The target is a bacterial DNA polymerase, beta domain protein region.

Target sequence: MVKKIDSRVKNTIMEYISKLKKEINVIDVYLFGSYAKGNYHNDSDIDIAVISDQFKGDCIEDRLLLMRLRRDIDLRIEPHPFRPEDFTDEDPFVKEIKEYGIRIPF

Starting nanobody (VHH), numbered sequentially along the chain: QVQLQESGGGLVQPGGSLRLSCAASGFTFSNYRMSWVRQAPGEGREWVSSIFRGGGSTYYADSVKGRFTIARDNVKNTLYLLMDSLKSDDTAVYYCARPGFAGERISWGQGTQVTVSS

All structures and outcomes here are computed rather than measured, with each effect on binding inferred from the interface of a modelled complex.

Candidate 1 is S35F+I106T, made on the starting nanobody, which serves as the first reference. Ser35 in CDR1 grazes target Phe93, and Ile106 in CDR3 rests against target Glu90 and Pro92. Predicted affinity is much lower, and both mutations are dropped. No reliable binding pose emerges, so there are no new contacts to inspect. Crowding by the phenyl ring and loss of nonpolar surface at 106 are both plausible causes.

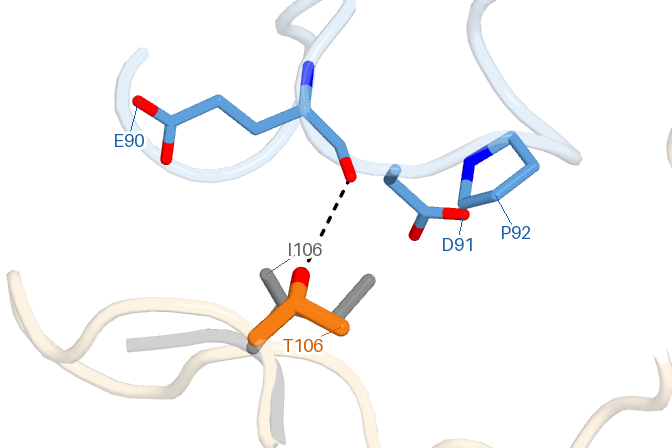
I106T beside target Glu90, Asp91 and Pro92, with the old side chain in gray, the new one in orange and target residues in blue. Each close-up shows one of several predicted models, with close polar atoms joined by dashes; the discussion ignores those that don't recur across predictions.

Candidate 2, S35T+R53P+I106V, changes the same two positions and also CDR2 Arg53, which holds target Asp58 through a salt bridge and a hydrogen bond to its backbone. The result is a predicted gain, and this becomes the reference. Thr35 still only grazes target Phe93, and Pro53 has no stable partner. Val106 lies against target Glu90 and Asp91, with a backbone hydrogen bond to Glu90. Binder Gly103 gains a backbone bond to target Asp86, while binder Tyr59 stops packing against target His80. A better seated CDR3 may outweigh the lost salt bridge, though no single mutation can be credited.

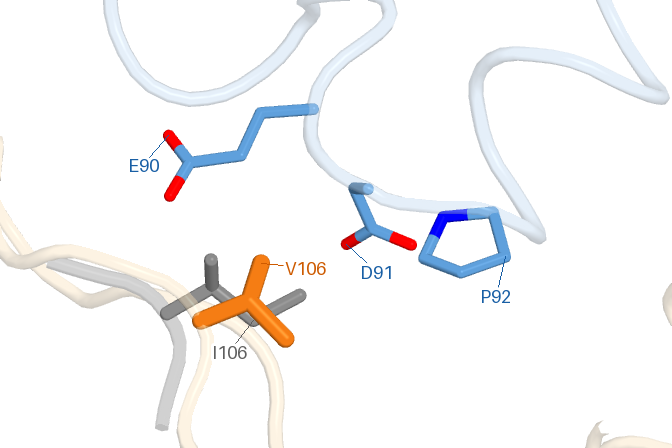
I106V with target Glu90, Asp91 and Pro92.

Candidate 3 puts S50F+S57K into CDR2. Ser50 sits against target Phe93, and Ser57 just reaches target Asp45 and Glu78. The calculation strongly disfavors the pair. Phe50 contacts target His80 and Phe93, and Lys57 forms a salt bridge with target Asp45, but the nanobody shifts. Its Arg33 loses target Asp91 and Phe93, and its Phe52 leaves Phe93 and meets target Arg63. The larger side chains seem to win their contacts by displacing existing ones.

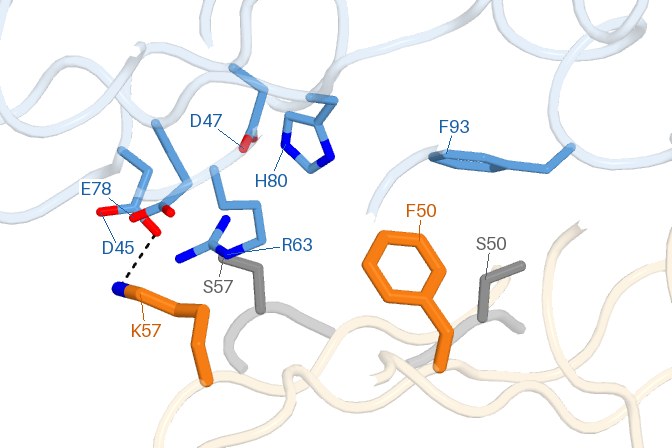
S50F and S57K among target Asp45, Glu78, His80 and Phe93.

Candidate 4 is P99N+G103N in CDR3, where Pro99 lightly touches target Asp91 and the Gly103 backbone bonds to target Asp86. A large predicted loss follows, leaving the reference unchanged. Asn99 only skims target Gly57, Asp58 and Asp91, and Asn103 makes no lasting contact. Binder Val106 also loses its bond to target Glu90. Proline restricts a backbone and glycine permits unusual turns, so replacing both probably disturbs the loop's shape.

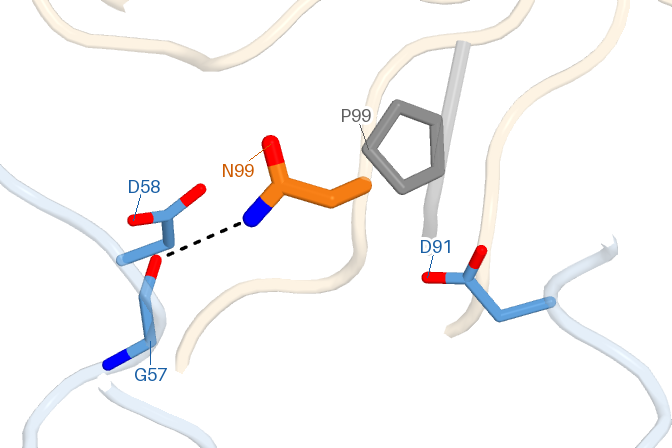
P99N near target Gly57, Asp58 and Asp91.

Candidate 5, S57F+R105S, replaces Ser57, at the fringe of target Asp45 and Glu78, and CDR3 Arg105, which leans on target Glu90. It is expected to be a much weaker binder and is set aside. The complex cannot be modelled with confidence. Placing a phenyl ring near two carboxylates while removing a positive charge near a third may suit this acidic surface poorly.

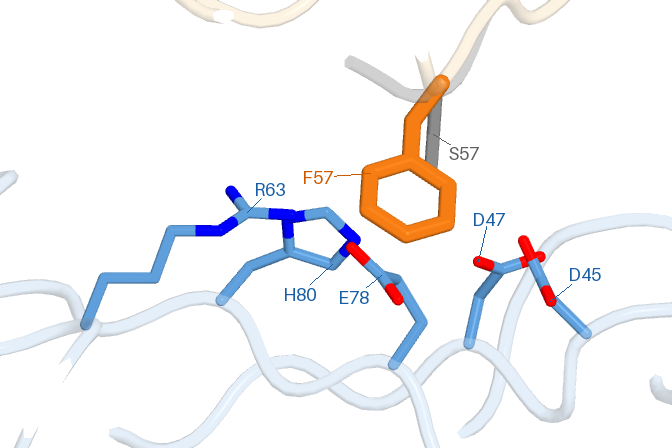
S57F laid onto the reference pose, near target Asp45, Arg63 and Glu78.

Candidate 6 is R33Y+S50V. CDR1 Arg33 forms a salt bridge with target Asp91, and both it and binder Ser50 touch target Phe93. Predicted affinity is about the same, so the reference stays. Tyr33 hydrogen-bonds to Asp91 and lies against target Phe82 and Phe93. Val50 keeps the Phe93 contact, but binder Tyr59 loses its own. The added aromatic packing may roughly balance what is given up.

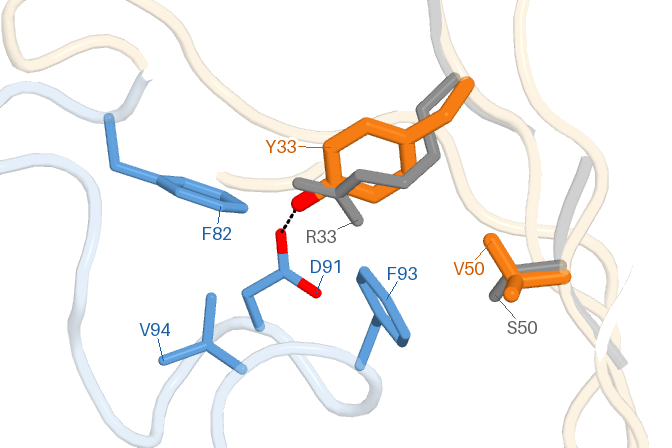
R33Y and S50V with target Phe82, Asp91 and Phe93.

Candidate 7 combines G56S+G100R+F101Y. CDR2 Gly56 has no regular contact; in CDR3, Gly100 brushes target Asp86 and Phe101 covers target Gly57 and Asp58. Predicted affinity is lower, and none is kept. Ser56 remains unengaged. Arg100 forms a salt bridge with target Glu90 and bonds to the backbone of target Glu85, while Tyr101 bonds to the target backbone from Gly57 to Cys59. However, binder Phe52 loses target Phe93 and binder Tyr59 loses target Phe32. The new polar bonds, which compete with water, may not repay that aromatic packing.

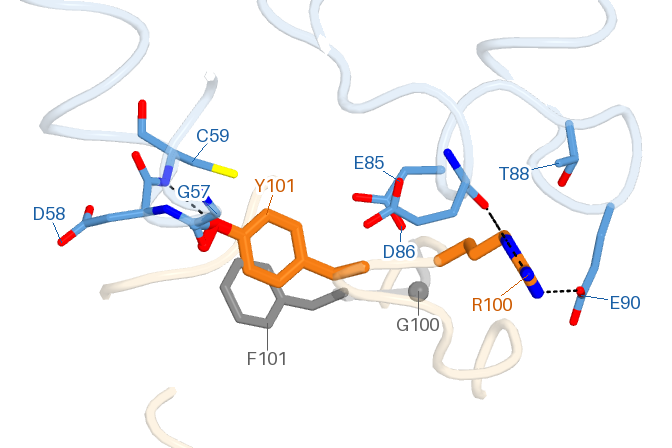
G100R and F101Y with target Gly57, Asp58, Cys59, Glu85 and Glu90.

Candidate 8, R33Y+F101R, again replaces the arginine paired with target Asp91, together with the phenylalanine over target Gly57 and Asp58. It is favored by the calculation and becomes the reference. Tyr33 hydrogen-bonds to Asp91 and contacts target Phe82 and Phe93. Arg101 preserves the packing against Gly57 and Asp58, bonds to both backbones and adds a salt bridge with Asp58. A long cationic side chain plausibly fits this acidic loop better than a phenyl ring, although its effect is not isolated.

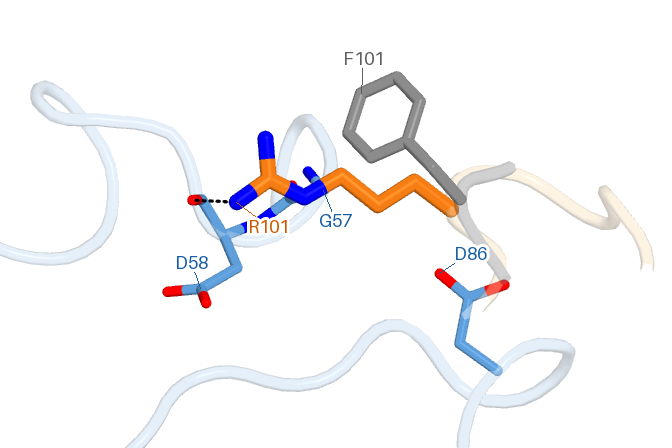
F101R beside target Gly57, Asp58 and Asp86.

Candidate 9 is T35V+R101Q+G103L. Thr35 is in marginal contact with target Pro92 and Phe93, Arg101 grips target Gly57 and Asp58, and Gly103 bonds to target Asp86. The predicted loss is large, and the set is discarded. With no dependable pose, the explanation is tentative: glutamine cannot supply a salt bridge, and leucine may resist a turn that glycine allows.

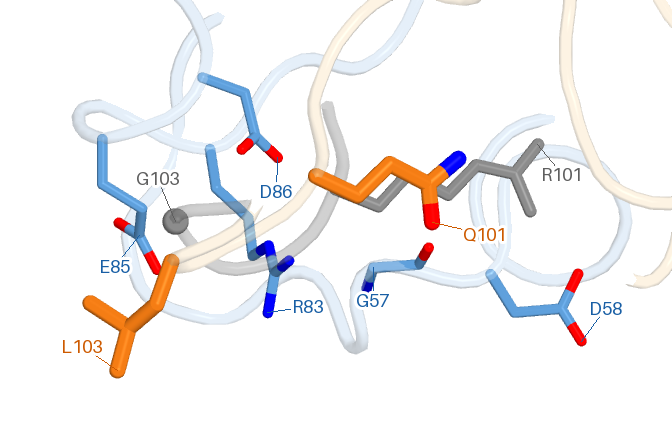
R101Q and G103L with target Gly57, Asp58 and Asp86.

Candidate 10 carries Y33F+Y59V+P99A. Tyr33 hydrogen-bonds to target Asp91, which Pro99 just touches. CDR2 Tyr59 packs against target Phe32, Asp47 and Phe93 and hydrogen-bonds to target Asp47 and His80. Predicted affinity is far lower than for the reference, and the nanobody finds no convincing placement. Losing both hydroxyls and the well-connected ring at 59 is a likely cause, though a looser CDR3 could contribute.

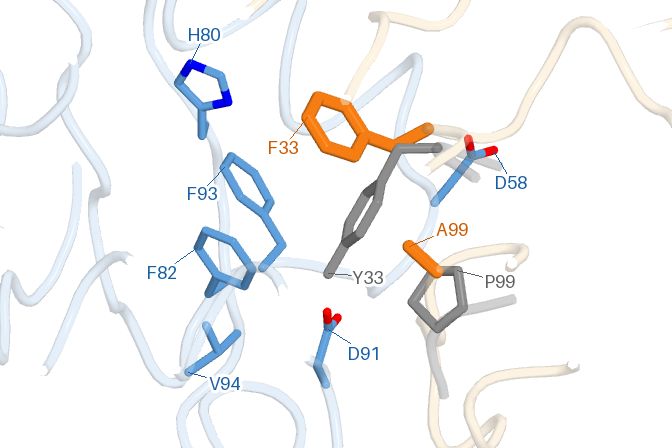
Y33F and P99A near target Phe82, Asp91 and Phe93.

Candidate 11, Y33R+V106I, restores two starting residues. Tyr33 contacts target Phe82, Asp91 and Phe93, and Val106 has its backbone bond to target Glu90. The calculation shows no clear preference, and the reference holds. Arg33 recovers the salt bridge with Asp91, while Ile106 makes only glancing contacts. This tolerance hints that Arg101 matters in the gain of candidate 8, but the two reversions could also offset each other.

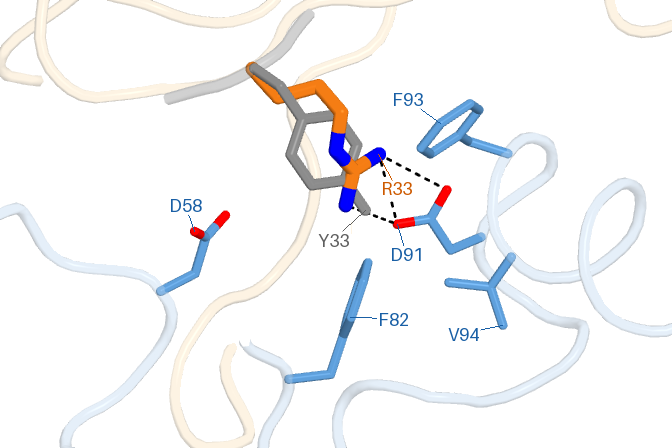
Y33R facing target Phe82, Asp91 and Phe93.

Candidate 12 is T35S+E104R. Thr35 skims target Pro92 and Phe93, and CDR3 Glu104 scarcely reaches target Asp86. Predicted binding is essentially unchanged, and neither mutation is adopted. Ser35 still grazes Phe93, and Arg104 finds no consistent partner. Reversing a charge near an acidic patch apparently offers little when the side chain does not engage it.

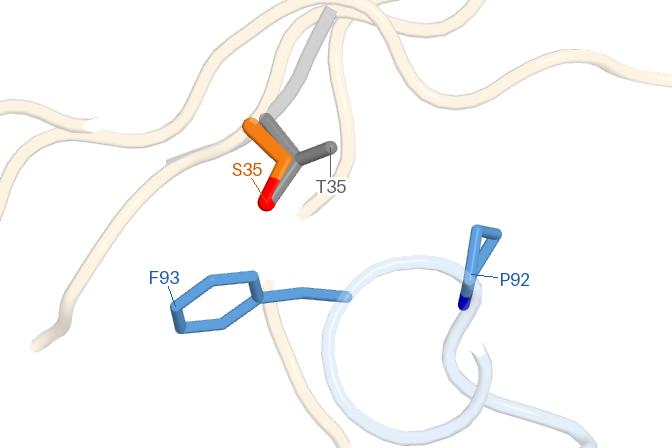
T35S next to target Pro92 and Phe93.

Candidate 13, Y33T+A102L, removes the ring lying against target Phe82, Asp91 and Phe93 and enlarges CDR3 Ala102, whose backbone bonds to target Asp86. It is expected to bind about as well as the reference, which is retained. The nanobody repositions: Thr33 hydrogen-bonds to target Asp58, and Leu102 lacks the Asp86 bond. Binder Phe52 moves from target His80 and Phe93 to target Asp58 and Cys59. The new contacts may compensate, so this tie says little about these residues in the original pose.

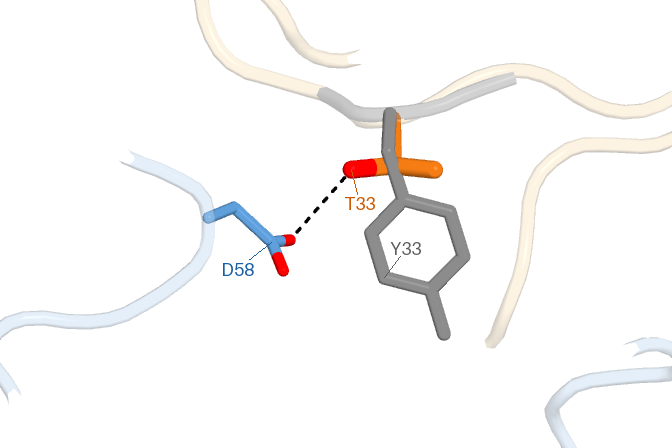
Y33T beside target Asp58, with the old binder laid onto the new pose.

Candidate 14 is S57T+A102G. Ser57 has only faint contact with target Asp45 and Glu78, and Ala102 reaches target Asp86 through its backbone. Predicted affinity is higher, making this the new reference. Thr57 packs against Glu78 and hydrogen-bonds to it, and Gly102 preserves the Asp86 bond. Binder Asn31 and Pro53 pick up target Ile60 and Cys59, respectively. Threonine's methyl may help orient its hydroxyl, and glycine may ease the CDR3 turn; their shares cannot be separated.

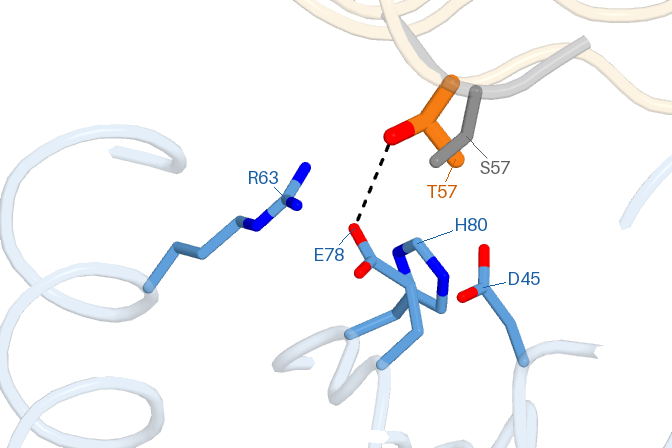
S57T with target Asp45, Arg63, Glu78 and His80.

Candidate 15 places P99R+E104L+V106Y in CDR3. Pro99 brushes target Asp91, Glu104 brushes target Asp86 and Glu90, and Val106 sits on Glu90 and Asp91. The trio is heavily disfavored by the calculation and is not kept. No trustworthy pose is available to explain this. Losing the proline while adding bulky side chains could prevent the loop from settling on the target.

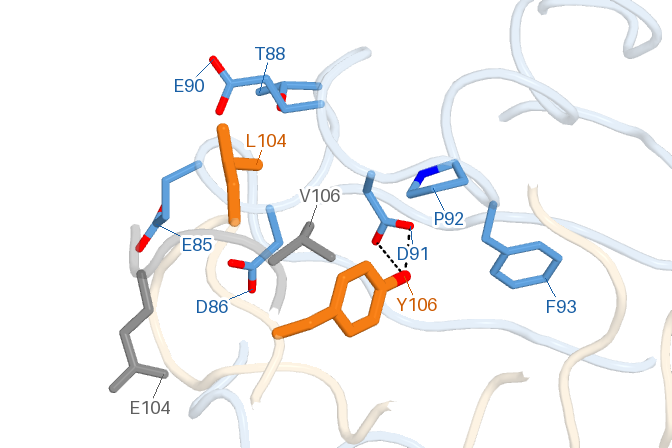
E104L and V106Y near target Asp86, Glu90, Asp91 and Pro92.

Candidate 16 is T35N+E104S+V106Y. Thr35 lightly contacts target Pro92 and Phe93, Glu104 lightly contacts target Asp86 and Glu90, and the Val106 backbone bonds to Glu90. This is expected to be a weaker binder, so the reference stands. Asn35 and Tyr106 both hydrogen-bond to target Asp91, and Ser104 is unengaged. The backbone bond to Glu90 disappears, binder Thr57 no longer packs against target Glu78, and binder Lys65 approaches the like charge of target Lys37. Together these costs may exceed the value of the new bonds.

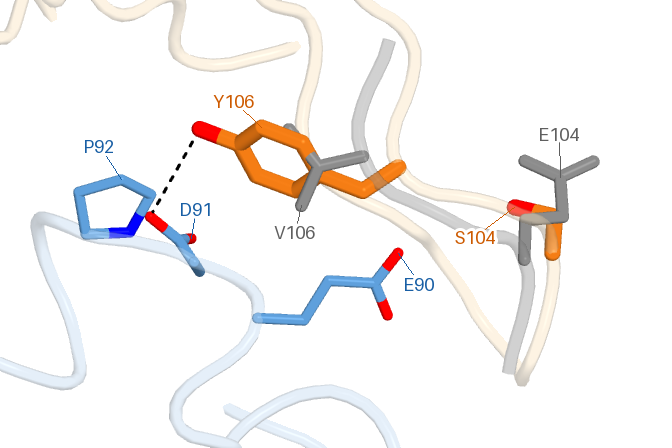
E104S and V106Y with target Glu90, Asp91 and Pro92.

Candidate 17, G102N+G103S+V106E, alters three residues that bond through their backbones: the glycines to target Asp86 and the valine to target Glu90. It brings a large predicted loss and is dropped. Asn102 keeps its bond, but Ser103 disengages and Glu106 only grazes the target. Binder Arg101 also loses its packing against target Asp58. A distorted turn and repulsion between Glu106 and the target's carboxylates are both reasonable suspects.

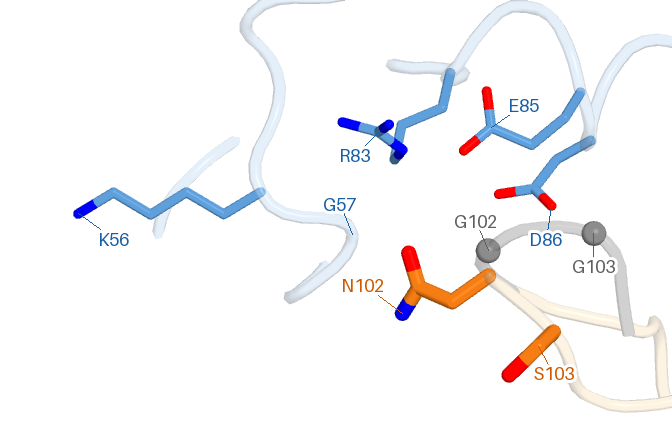
G102N and G103S near target Arg83, Glu85 and Asp86.

Candidate 18 is G100P+R101Y+G102A. Gly100 lies at the edge of target Asp86, Gly102 bonds to it, and Arg101 rests on target Gly57 and Asp58, bonding to the Gly57 backbone. Predicted affinity is much lower. Pro100 gains packing against target Asp86 and Asp91, but Tyr101 only lies against Gly57, and neither Ala102 nor binder Gly103 bonds to Asp86. Since alanine at 102 makes that bond in earlier references, the loss probably reflects the combination, perhaps a loop stiffened by proline.

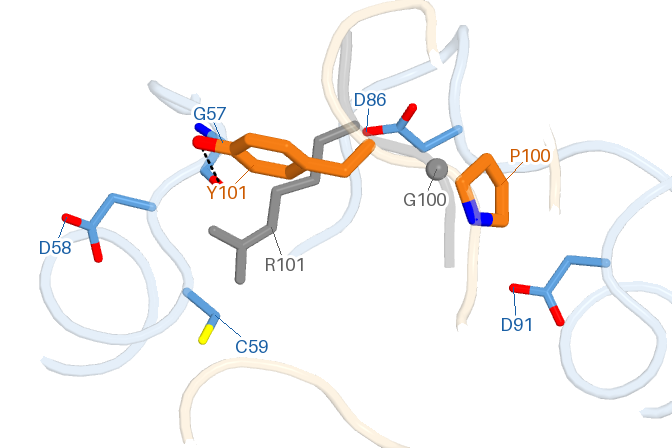
G100P and R101Y with target Gly57, Asp58, Asp86 and Asp91.

The best design overall is candidate 14, which carries R33Y+S35T+R53P+S57T+F101R+A102G+I106V. Its predicted affinity is much higher than that of the starting nanobody, and its interface is modelled with confidence.

Final sequence: QVQLQESGGGLVQPGGSLRLSCAASGFTFSNYYMTWVRQAPGEGREWVSSIFPGGGTTYYADSVKGRFTIARDNVKNTLYLLMDSLKSDDTAVYYCARPGRGGERVSWGQGTQVTVSS

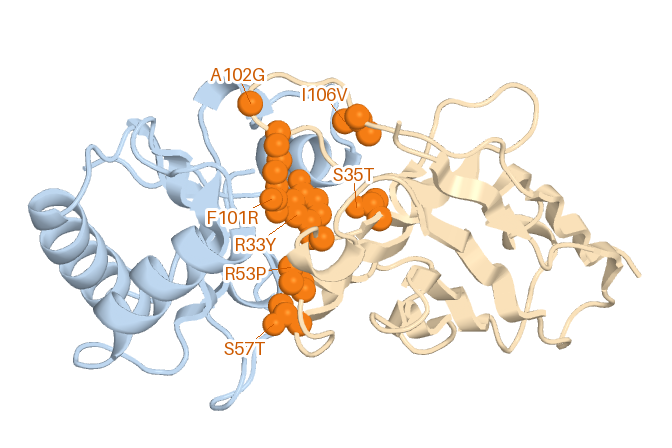
The whole final complex, with the target in pale blue, the binder in pale orange and side chains that differ from the start as orange spheres.

The predictions favor a binder that covers the target's ring-rich patch of Phe32, His80, Phe82, Pro92 and Phe93 with aromatic side chains. Binder Tyr33, Phe52 and Tyr59 do this alongside framework Trp47 and Trp108, helped by Val37, and the two tyrosines also hydrogen-bond to target Asp91 and Asp47. Position 33 is fairly permissive, with arginine a workable alternative. Small residues suit the nearby binder positions: serine or valine at 50, and threonine at 57 facing target Glu78.

Along the target's acidic loops, the predictions favor arginine at binder position 101 near target Asp58, glycines at 102 and 103 presenting their backbones to target Asp86, and valine or isoleucine at 106. Binder Arg105 and Asp62 add salt bridges to target Glu90 and Lys37, respectively.

The calculation disfavors candidates that replace binder Pro99, Gly100, Gly103, Tyr59 or Arg105, add large side chains at 35, 50 or 57, or put threonine, tyrosine or glutamate at 106. Each of these warnings rests on combined mutations. More broadly, extra hydrogen bonds and salt bridges tend to bring no predicted gain when they come at the expense of the aromatic packing or the CDR3 backbone bonds.